# Nanobody substitutions at the surface of a bacterial toxin

A glutamate on a helix is the only acidic residue at this site on the target, a bacterial toxin. Around it lie polar side chains, strands rich in leucine and isoleucine, and a loop with consecutive prolines. The binder is a 112-residue nanobody. Every structure and binding effect described here is computed, and none is measured.

Target sequence: MIANLLEVNQIKLSIQSKKNEVINFLEKLNAILCDNDFNADTDIILIRKKKKKEEEPFSTPYTLLDLDYDVSDVINRLKELTLEEYAETLIDKDDLNPPLLFVFGKELKEKQIYVKVKVKGNRRKHVLCVSFHYAKEKMSFPYA

Starting nanobody: EVQLVESGGGLVQAGGSLRLSCVASGIGANLKAMAWYRQPPGNERDWVATIFGERTFYADSVKGRFTVSRDNAKNTLYLQMNSLEPEDTATYYCWDYYREIWGQGTLVTVSS

In silico complex, binder last:
Amino acid sequence: MIANLLEVNQIKLSIQSKKNEVINFLEKLNAILCDNDFNADTDIILIRKKKKKEEEPFSTPYTLLDLDYDVSDVINRLKELTLEEYAETLIDKDDLNPPLLFVFGKELKEKQIYVKVKVKGNRRKHVLCVSFHYAKEKMSFPYA
Amino acid sequence: EVQLVESGGGLVQAGGSLRLSCVASGIGANLKAMAWYRQPPGNERDWVATIFGERTFYADSVKGRFTVSRDNAKNTLYLQMNSLEPEDTATYYCWDYYREIWGQGTLVTVSS
Repeated sequence: MIANLLEVNQIKLSIQSKKNEVINFLEKLNAILCDNDFNADTDIILIRKKKKKEEEPFSTPYTLLDLDYDVSDVINRLKELTLEEYAETLIDKDDLNPPLLFVFGKELKEKQIYVKVKVKGNRRKHVLCVSFHYAKEKMSFPYA
Repeated sequence: EVQLVESGGGLVQAGGSLRLSCVASGIGANLKAMAWYRQPPGNERDWVATIFGERTFYADSVKGRFTVSRDNAKNTLYLQMNSLEPEDTATYYCWDYYREIWGQGTLVTVSS
């Protein structure tokens, strides 16, 4: 199922997670994505938020189309995320439910991809990829 | 392992005040990203307040009446609750965003 959610005004604050906190997140992320029983239809949700015309090139729908990416391509890029690609940890002040959002920057040849992701669920966890789009501004990586 | 223990709940009359505490114990405990939630009887858990780095945030229903703070020396998160209303009756929980753990809760009952 593709969720066509309007982007909530949700990313207001940033902190820097410690190295071990980022590593723990990446372990949880990969435990889902690399499970032998992984099912892309149920275990990952990719948000395809549209943006205003002037920001459209930095939207997930535009980026996926320009890259000719489907969900499996996004999954493979998520599996490749490293501590060195970590940028920041966010909360959404309008939706302060746990867990936190982790932001990474993924280099693809000549372009940088802004990736915002969290792991949700109690007993059956799933990946929520909130953003996968060309970065509007150069990203910084505290552990690079 | 880190554990969170809430305390300070009780019975109070409307208009009264209470101060809740959440003590974090265990190696690696820190209070950089913490929240208070509450679960009214028979309802879902609702967000109350968050402390995130040096910033604080409040649900509209408690803004101006509740204050979240922390004492890092005591590894304790506080919720000062003033001008309590019957609608504030709930079990209050603290939440650690990084460790993704809840405390066991402390009951607050506000009577008319």

Numbering runs sequentially along each chain and follows no antibody scheme. All substitutions are in the binder, and each candidate is compared with the parent sequence, the best design so far.

## G53->V

G53->V in CDR2 is predicted to be deleterious. The glycine only grazes target I15, and with valine the binder has no reliable placement. A branched side chain may crowd the loop or restrict its backbone.

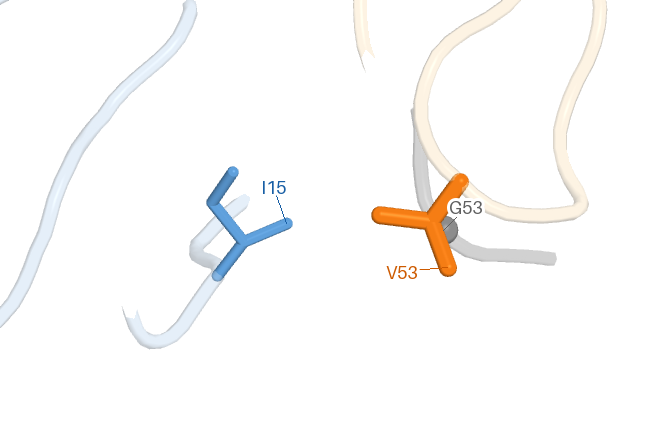
G53->V beside target I15, with the old residue gray, the new one orange and the target blue. In every panel, a dashed line is a polar contact in that particular model; a bond that most other predictions lack is treated as absent in the text.

## F52->E + R55->S + E100->P

This candidate underperforms in silico. In the parent sequence, F52 in CDR2 covers target S14, I15, I91 and L100, binder R55 has no stable partner, and E100 in CDR3 forms a salt bridge with target K28. No dependable pose remains. Charge on a hydrophobic patch and loss of the salt bridge are both plausible causes.

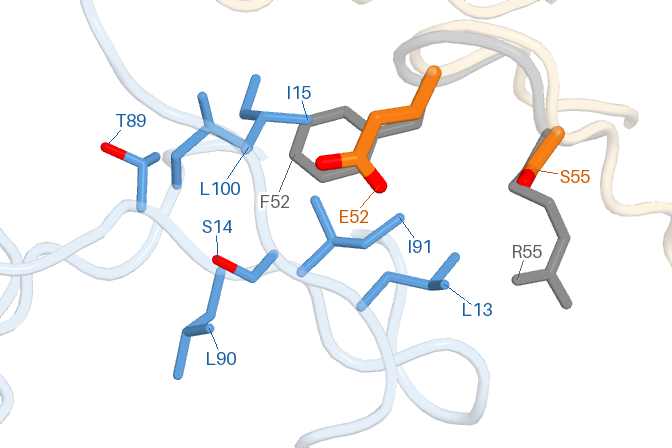
F52->E + R55->S overlaid on the parent pose, near target I15, I91 and L100.

## G53->S + Y97->R

The pair is predicted to be strongly deleterious. Beforehand, binder G53 brushes target I15 and Y97 in CDR3 rests on target L100; afterwards, the docking is uncertain. Arginine may suit that nonpolar surface poorly, though serine could also contribute.

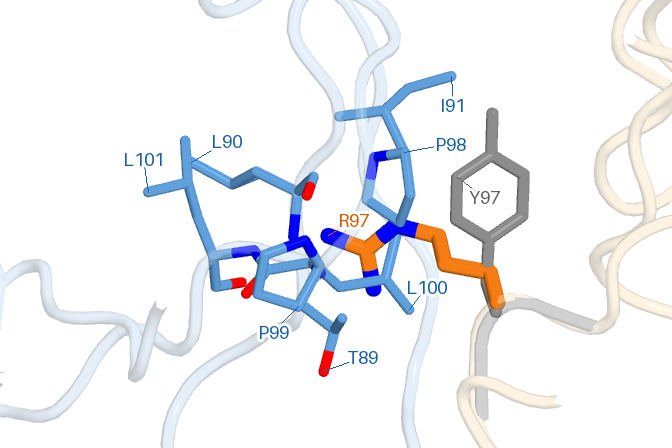
Y97->R overlaid on the parent pose, near target I91, P98 and L100.

## F57->L

Leucine at this CDR2 position outperforms phenylalanine in silico and is carried forward. Both side chains lie against target L13, while framework Y37 loses its contact with target P98. These contacts do not explain the gain.

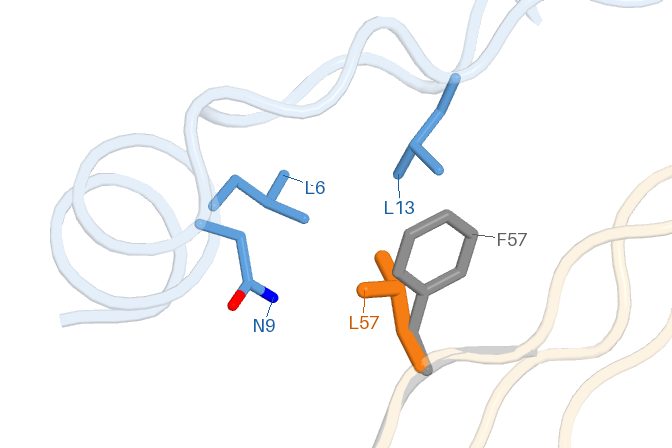
F57->L near target L6, N9 and L13, with the old binder overlaid on the new pose.

## F52->L + Y98->Q

Together these substitutions underperform by a wide margin in silico. Binder F52 spans the target's hydrophobic strands, while Y98 in CDR3 hydrogen-bonds to target S17 and touches target I15, E21 and L100. With both rings gone, no convincing pose emerges, and the cost cannot be divided between them.

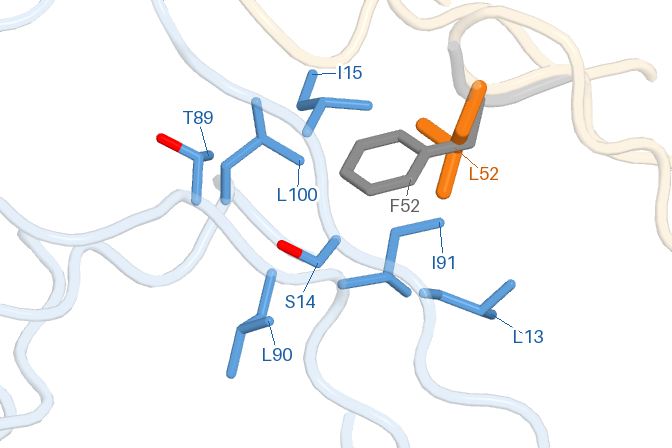
F52->L overlaid on the parent pose, near target L13, I15, I91 and L100.

## Y98->F

The prediction for Y98->F is deleterious. Phenylalanine keeps the packing against target I15, S17, E21 and L100 but loses the hydrogen bond to S17. Since only the hydroxyl is removed, a ring here probably benefits from a polar group.

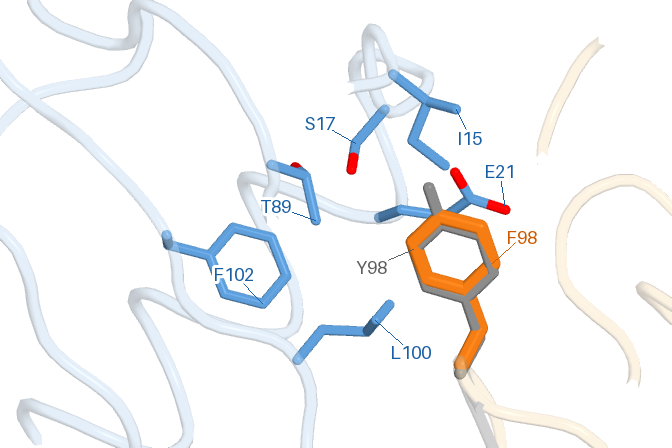
Y98->F among target I15, S17, E21 and L100.

## K32->N

K32->N in CDR1 underperforms in silico. Lysine hydrogen-bonds to the backbone of target Q16, whereas asparagine only skims target K18 and E21. Binder F52 also loses target S14. In this pose, the shorter side chain may not reach the backbone.

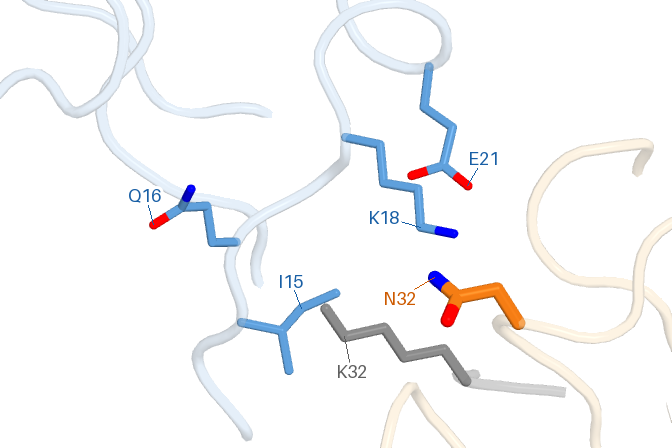
K32->N near target Q16, K18 and E21.

## K32->N + R55->F + R99->W

This combination is predicted to be strongly beneficial and becomes the parent sequence. The pose shifts, and binder N32 hydrogen-bonds to target E21 as well as the Q16 backbone. In CDR2, R55 lay against target I11, and F55 now meets target L13. In CDR3, W99 rests on target N24, where arginine had no lasting contact.

Binder N30 also engages target K18, N20 and E21, while binder L57 leaves target L13 and binder Y97 leaves target I91 and P98. Because K32->N alone underperforms, the gain appears to need at least one of the new aromatics, perhaps through the altered pose.

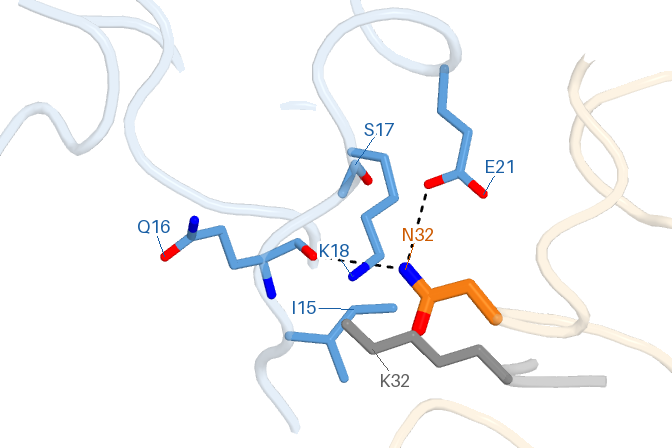
K32->N near target I15, Q16, S17, K18 and E21.

## T50->Y + Y98->N

In silico, this candidate underperforms badly. Threonine in CDR2 scarcely reaches target I91, and tyrosine adds packing against target I91 and P99. Binder N98 hydrogen-bonds to target E21 but gives up the ring's contacts with target S17, L100 and F102. Asparagine may leave that space underfilled, though the bulk of Y50 could also be costly.

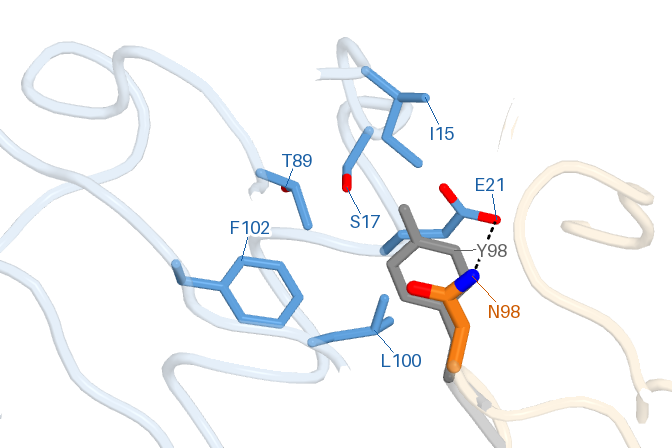
Y98->N among target S17, E21, L100 and F102.

## F52->V + T56->W + E100->Q

A strongly deleterious effect is predicted. In the parent sequence, F52 covers the hydrophobic patch, T56 in CDR2 has no consistent contact, and E100 pairs with target K28 and K125. The candidate has no trustworthy pose. Reduced packing, added bulk and lost charge could each contribute.

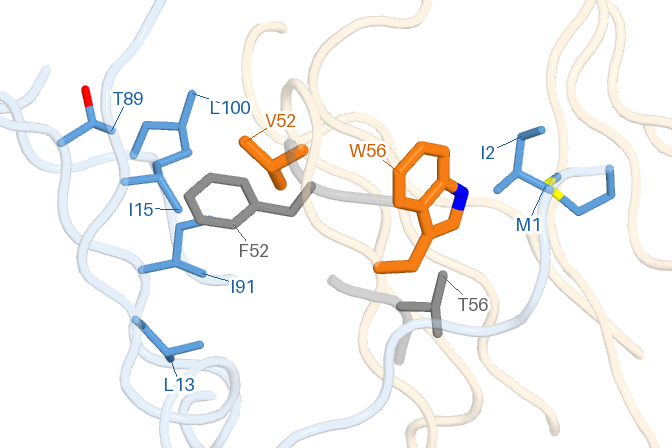
F52->V + T56->W near target L13, I15, I91 and L100.

## Y97->N + Y98->F

Replacing both CDR3 tyrosines is predicted to be highly deleterious. Binder position 97 trades target P99 for P98 and keeps target L100. Binder F98 still touches target E21 and F102 but loses the hydrogen bonds to target S17, N24 and K28, and binder N30 disengages. The result fits the earlier cost of Y98->F, possibly compounded by the loss of the neighboring ring.

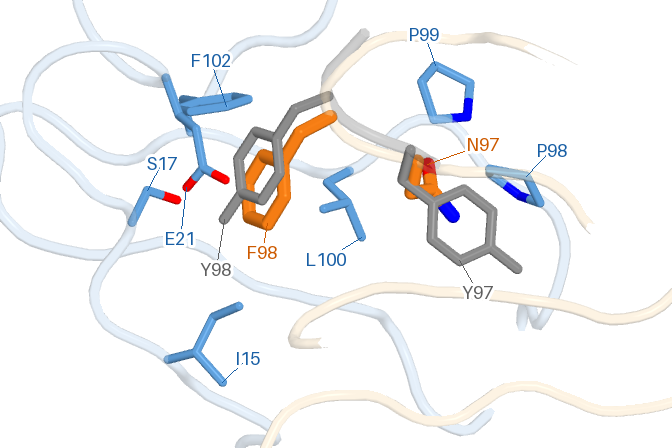
Y97->N + Y98->F near target S17, E21, P98, L100 and F102.

## G28->Y + Y98->M

This pair is predicted to be neutral, so the parent sequence stays. Y28 in CDR1 leans on target N20, which glycine hardly reached. Binder M98 lacks tyrosine's hydrogen bonds but fits against target I15, S17, E21 and L100, while binder N30 loses its contacts. New packing may offset the polar losses, so a bond to target S17 does not seem indispensable.

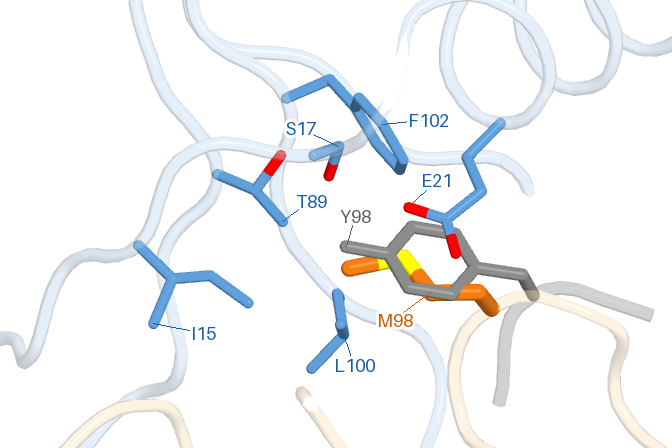
Y98->M among target I15, S17, E21 and L100.

## F52->L

On its own, F52->L roughly matches the parent sequence in silico and is not kept. Phenylalanine's broad footprint gives way to contacts with target I91 and P99, while binder F55 picks up target I91 and binder L57 reaches target L96. These neighbors may compensate. The earlier F52->L + Y98->Q result may therefore reflect the glutamine or the different parent sequence.

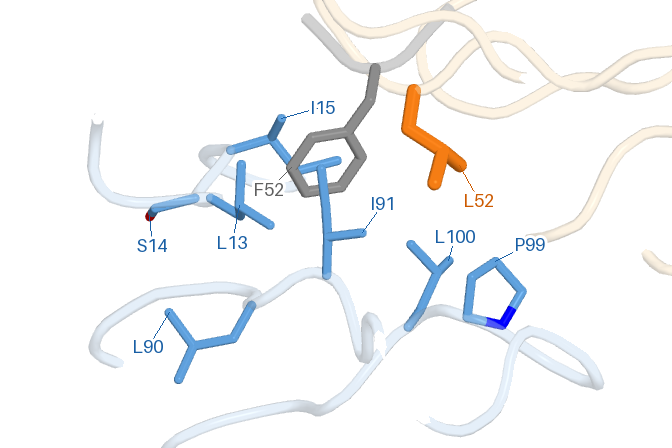
F52->L near target I15, I91, P99 and L100.

## N32->T + Y98->H

The candidate outperforms in silico, and both substitutions are carried forward. Binder T32 keeps the hydrogen bond to target E21 but drops the one to the Q16 backbone. Binder H98 preserves tyrosine's hydrogen bonds and its packing with target S17, E21 and L100, without reaching target F102. Binder L57 regains target L13. The contacts offer no clear reason for the improvement.

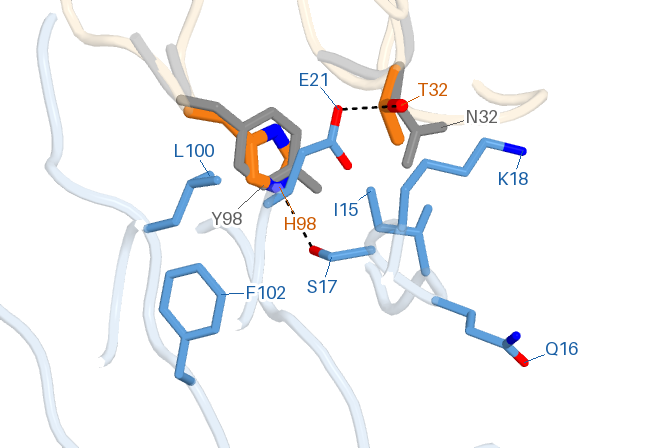
N32->T + Y98->H near target Q16, S17, E21 and L100.

## H98->Y

Restoring tyrosine is predicted to be deleterious. It keeps the bond to target S17 and recovers target F102, but binder T32 loses its bond to target E21 and binder N30 its bond to target N20. This isolates a preference for histidine alongside T32, perhaps because the smaller ring lets CDR1 settle against the helix.

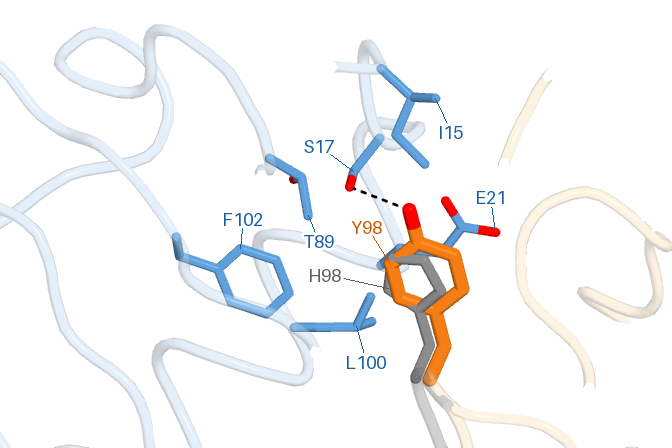
H98->Y among target S17, E21, L100 and F102.

## N30->S + Y97->L + H98->Y

This set underperforms the parent sequence in silico. Binder S30 keeps a hydrogen bond to target E21 but loses target K18 and N20. Binder L97 holds target L100 without tyrosine's reach to target I91 and P98, and binder Y98 adds a bond to target E21. H98->Y is already costly alone, so the effect of the other substitutions is unresolved.

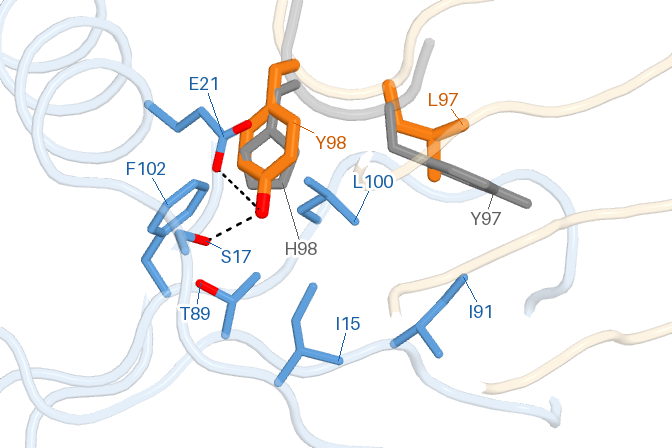
Y97->L + H98->Y near target S17, E21, I91 and L100.

## F52->Y + Y97->H

The prediction here is strongly deleterious. Binder F52 and Y97 share target I91 and L100 in the parent sequence, and the candidate cannot be placed with confidence. Both substitutions add polarity at a hydrophobic surface, a plausible cause, though neither is tested alone.

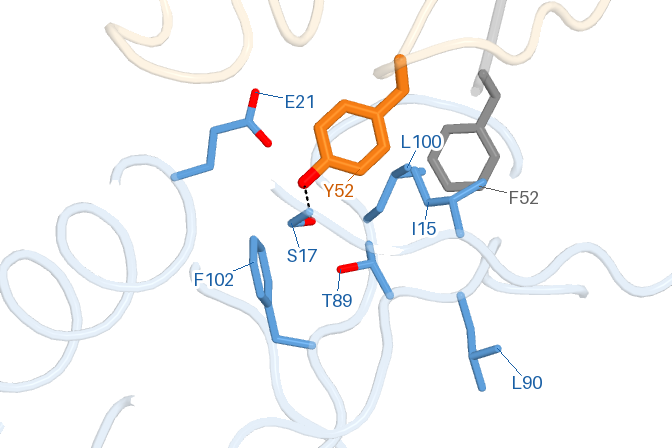
F52->Y near target I15, T89, L90 and L100.

## F52->W

Tryptophan underperforms phenylalanine heavily in silico. It covers much of the same patch, adds target P99 and hydrogen-bonds to the backbone of target L13. However, the pose shifts, and binder N30 loses its bond to target N20 and its packing with target K18 and E21. The larger ring seems to gain local contacts at the expense of CDR1.

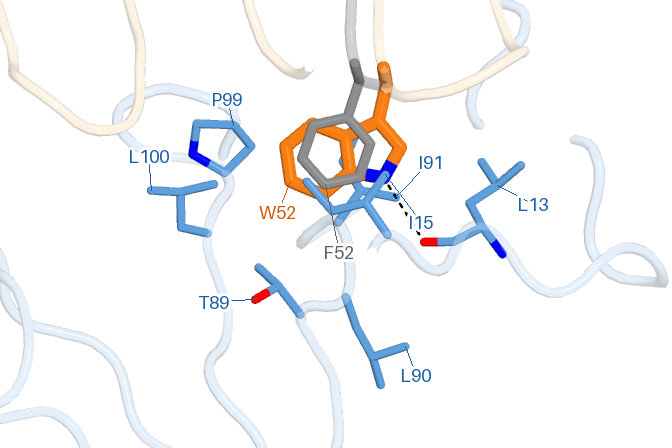
F52->W among target L13, I15, I91, P99 and L100.

## The final design

The best design is the N32->T + Y98->H candidate. Relative to the start it carries K32->T + R55->F + F57->L + Y98->H + R99->W. It far outperforms the starting nanobody in silico, and its interface is predicted with confidence.

Final sequence: EVQLVESGGGLVQAGGSLRLSCVASGIGANLTAMAWYRQPPGNERDWVATIFGEFTLYADSVKGRFTVSRDNAKNTLYLQMNSLEPEDTATYYCWDYHWEIWGQGTLVTVSS

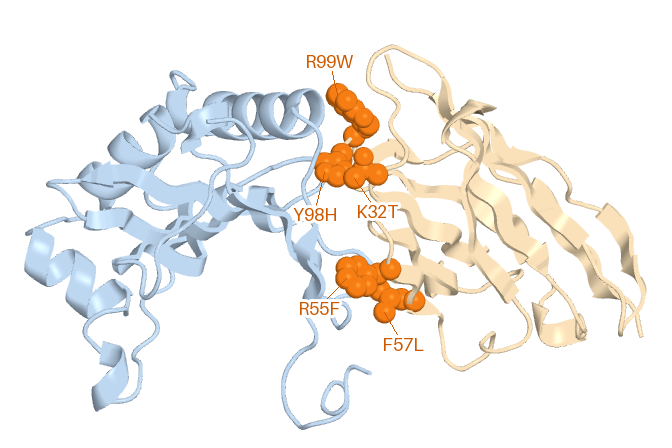
The final complex, with the target pale blue, the binder pale orange and side chains that differ from the start as orange spheres.

## What this target wants from a binder

The predictions favor hydrophobic cover over the target's strands and adjoining loop. Binder F52 sits centrally on target L13, I15, I91 and L100, with leucine tolerated in one background. Binder F55 and L57 flank it at target L13, binder Y97 covers target I91, P98 and L100, and framework W47 meets target L96.

Toward the helix, the predictions favor polar partners. Binder N30 and T32 hydrogen-bond to target E21, the site's lone acid. Binder position 98 does best with histidine, a compact ring that both packs and bonds to target S17. Binder W99 lies against target N24, and the acidic binder E100 pairs with target K28 and K125, though neither contribution is isolated.

The predictions disfavor tryptophan at binder position 52, valine at 53 and phenylalanine at 98. Combinations that make position 52 polar, replace Y97, remove the charge of E100 or put an amide side chain at 98 also fare poorly. Extra local contacts do not guarantee better predicted binding, particularly when CDR1 loses its hold on the helix.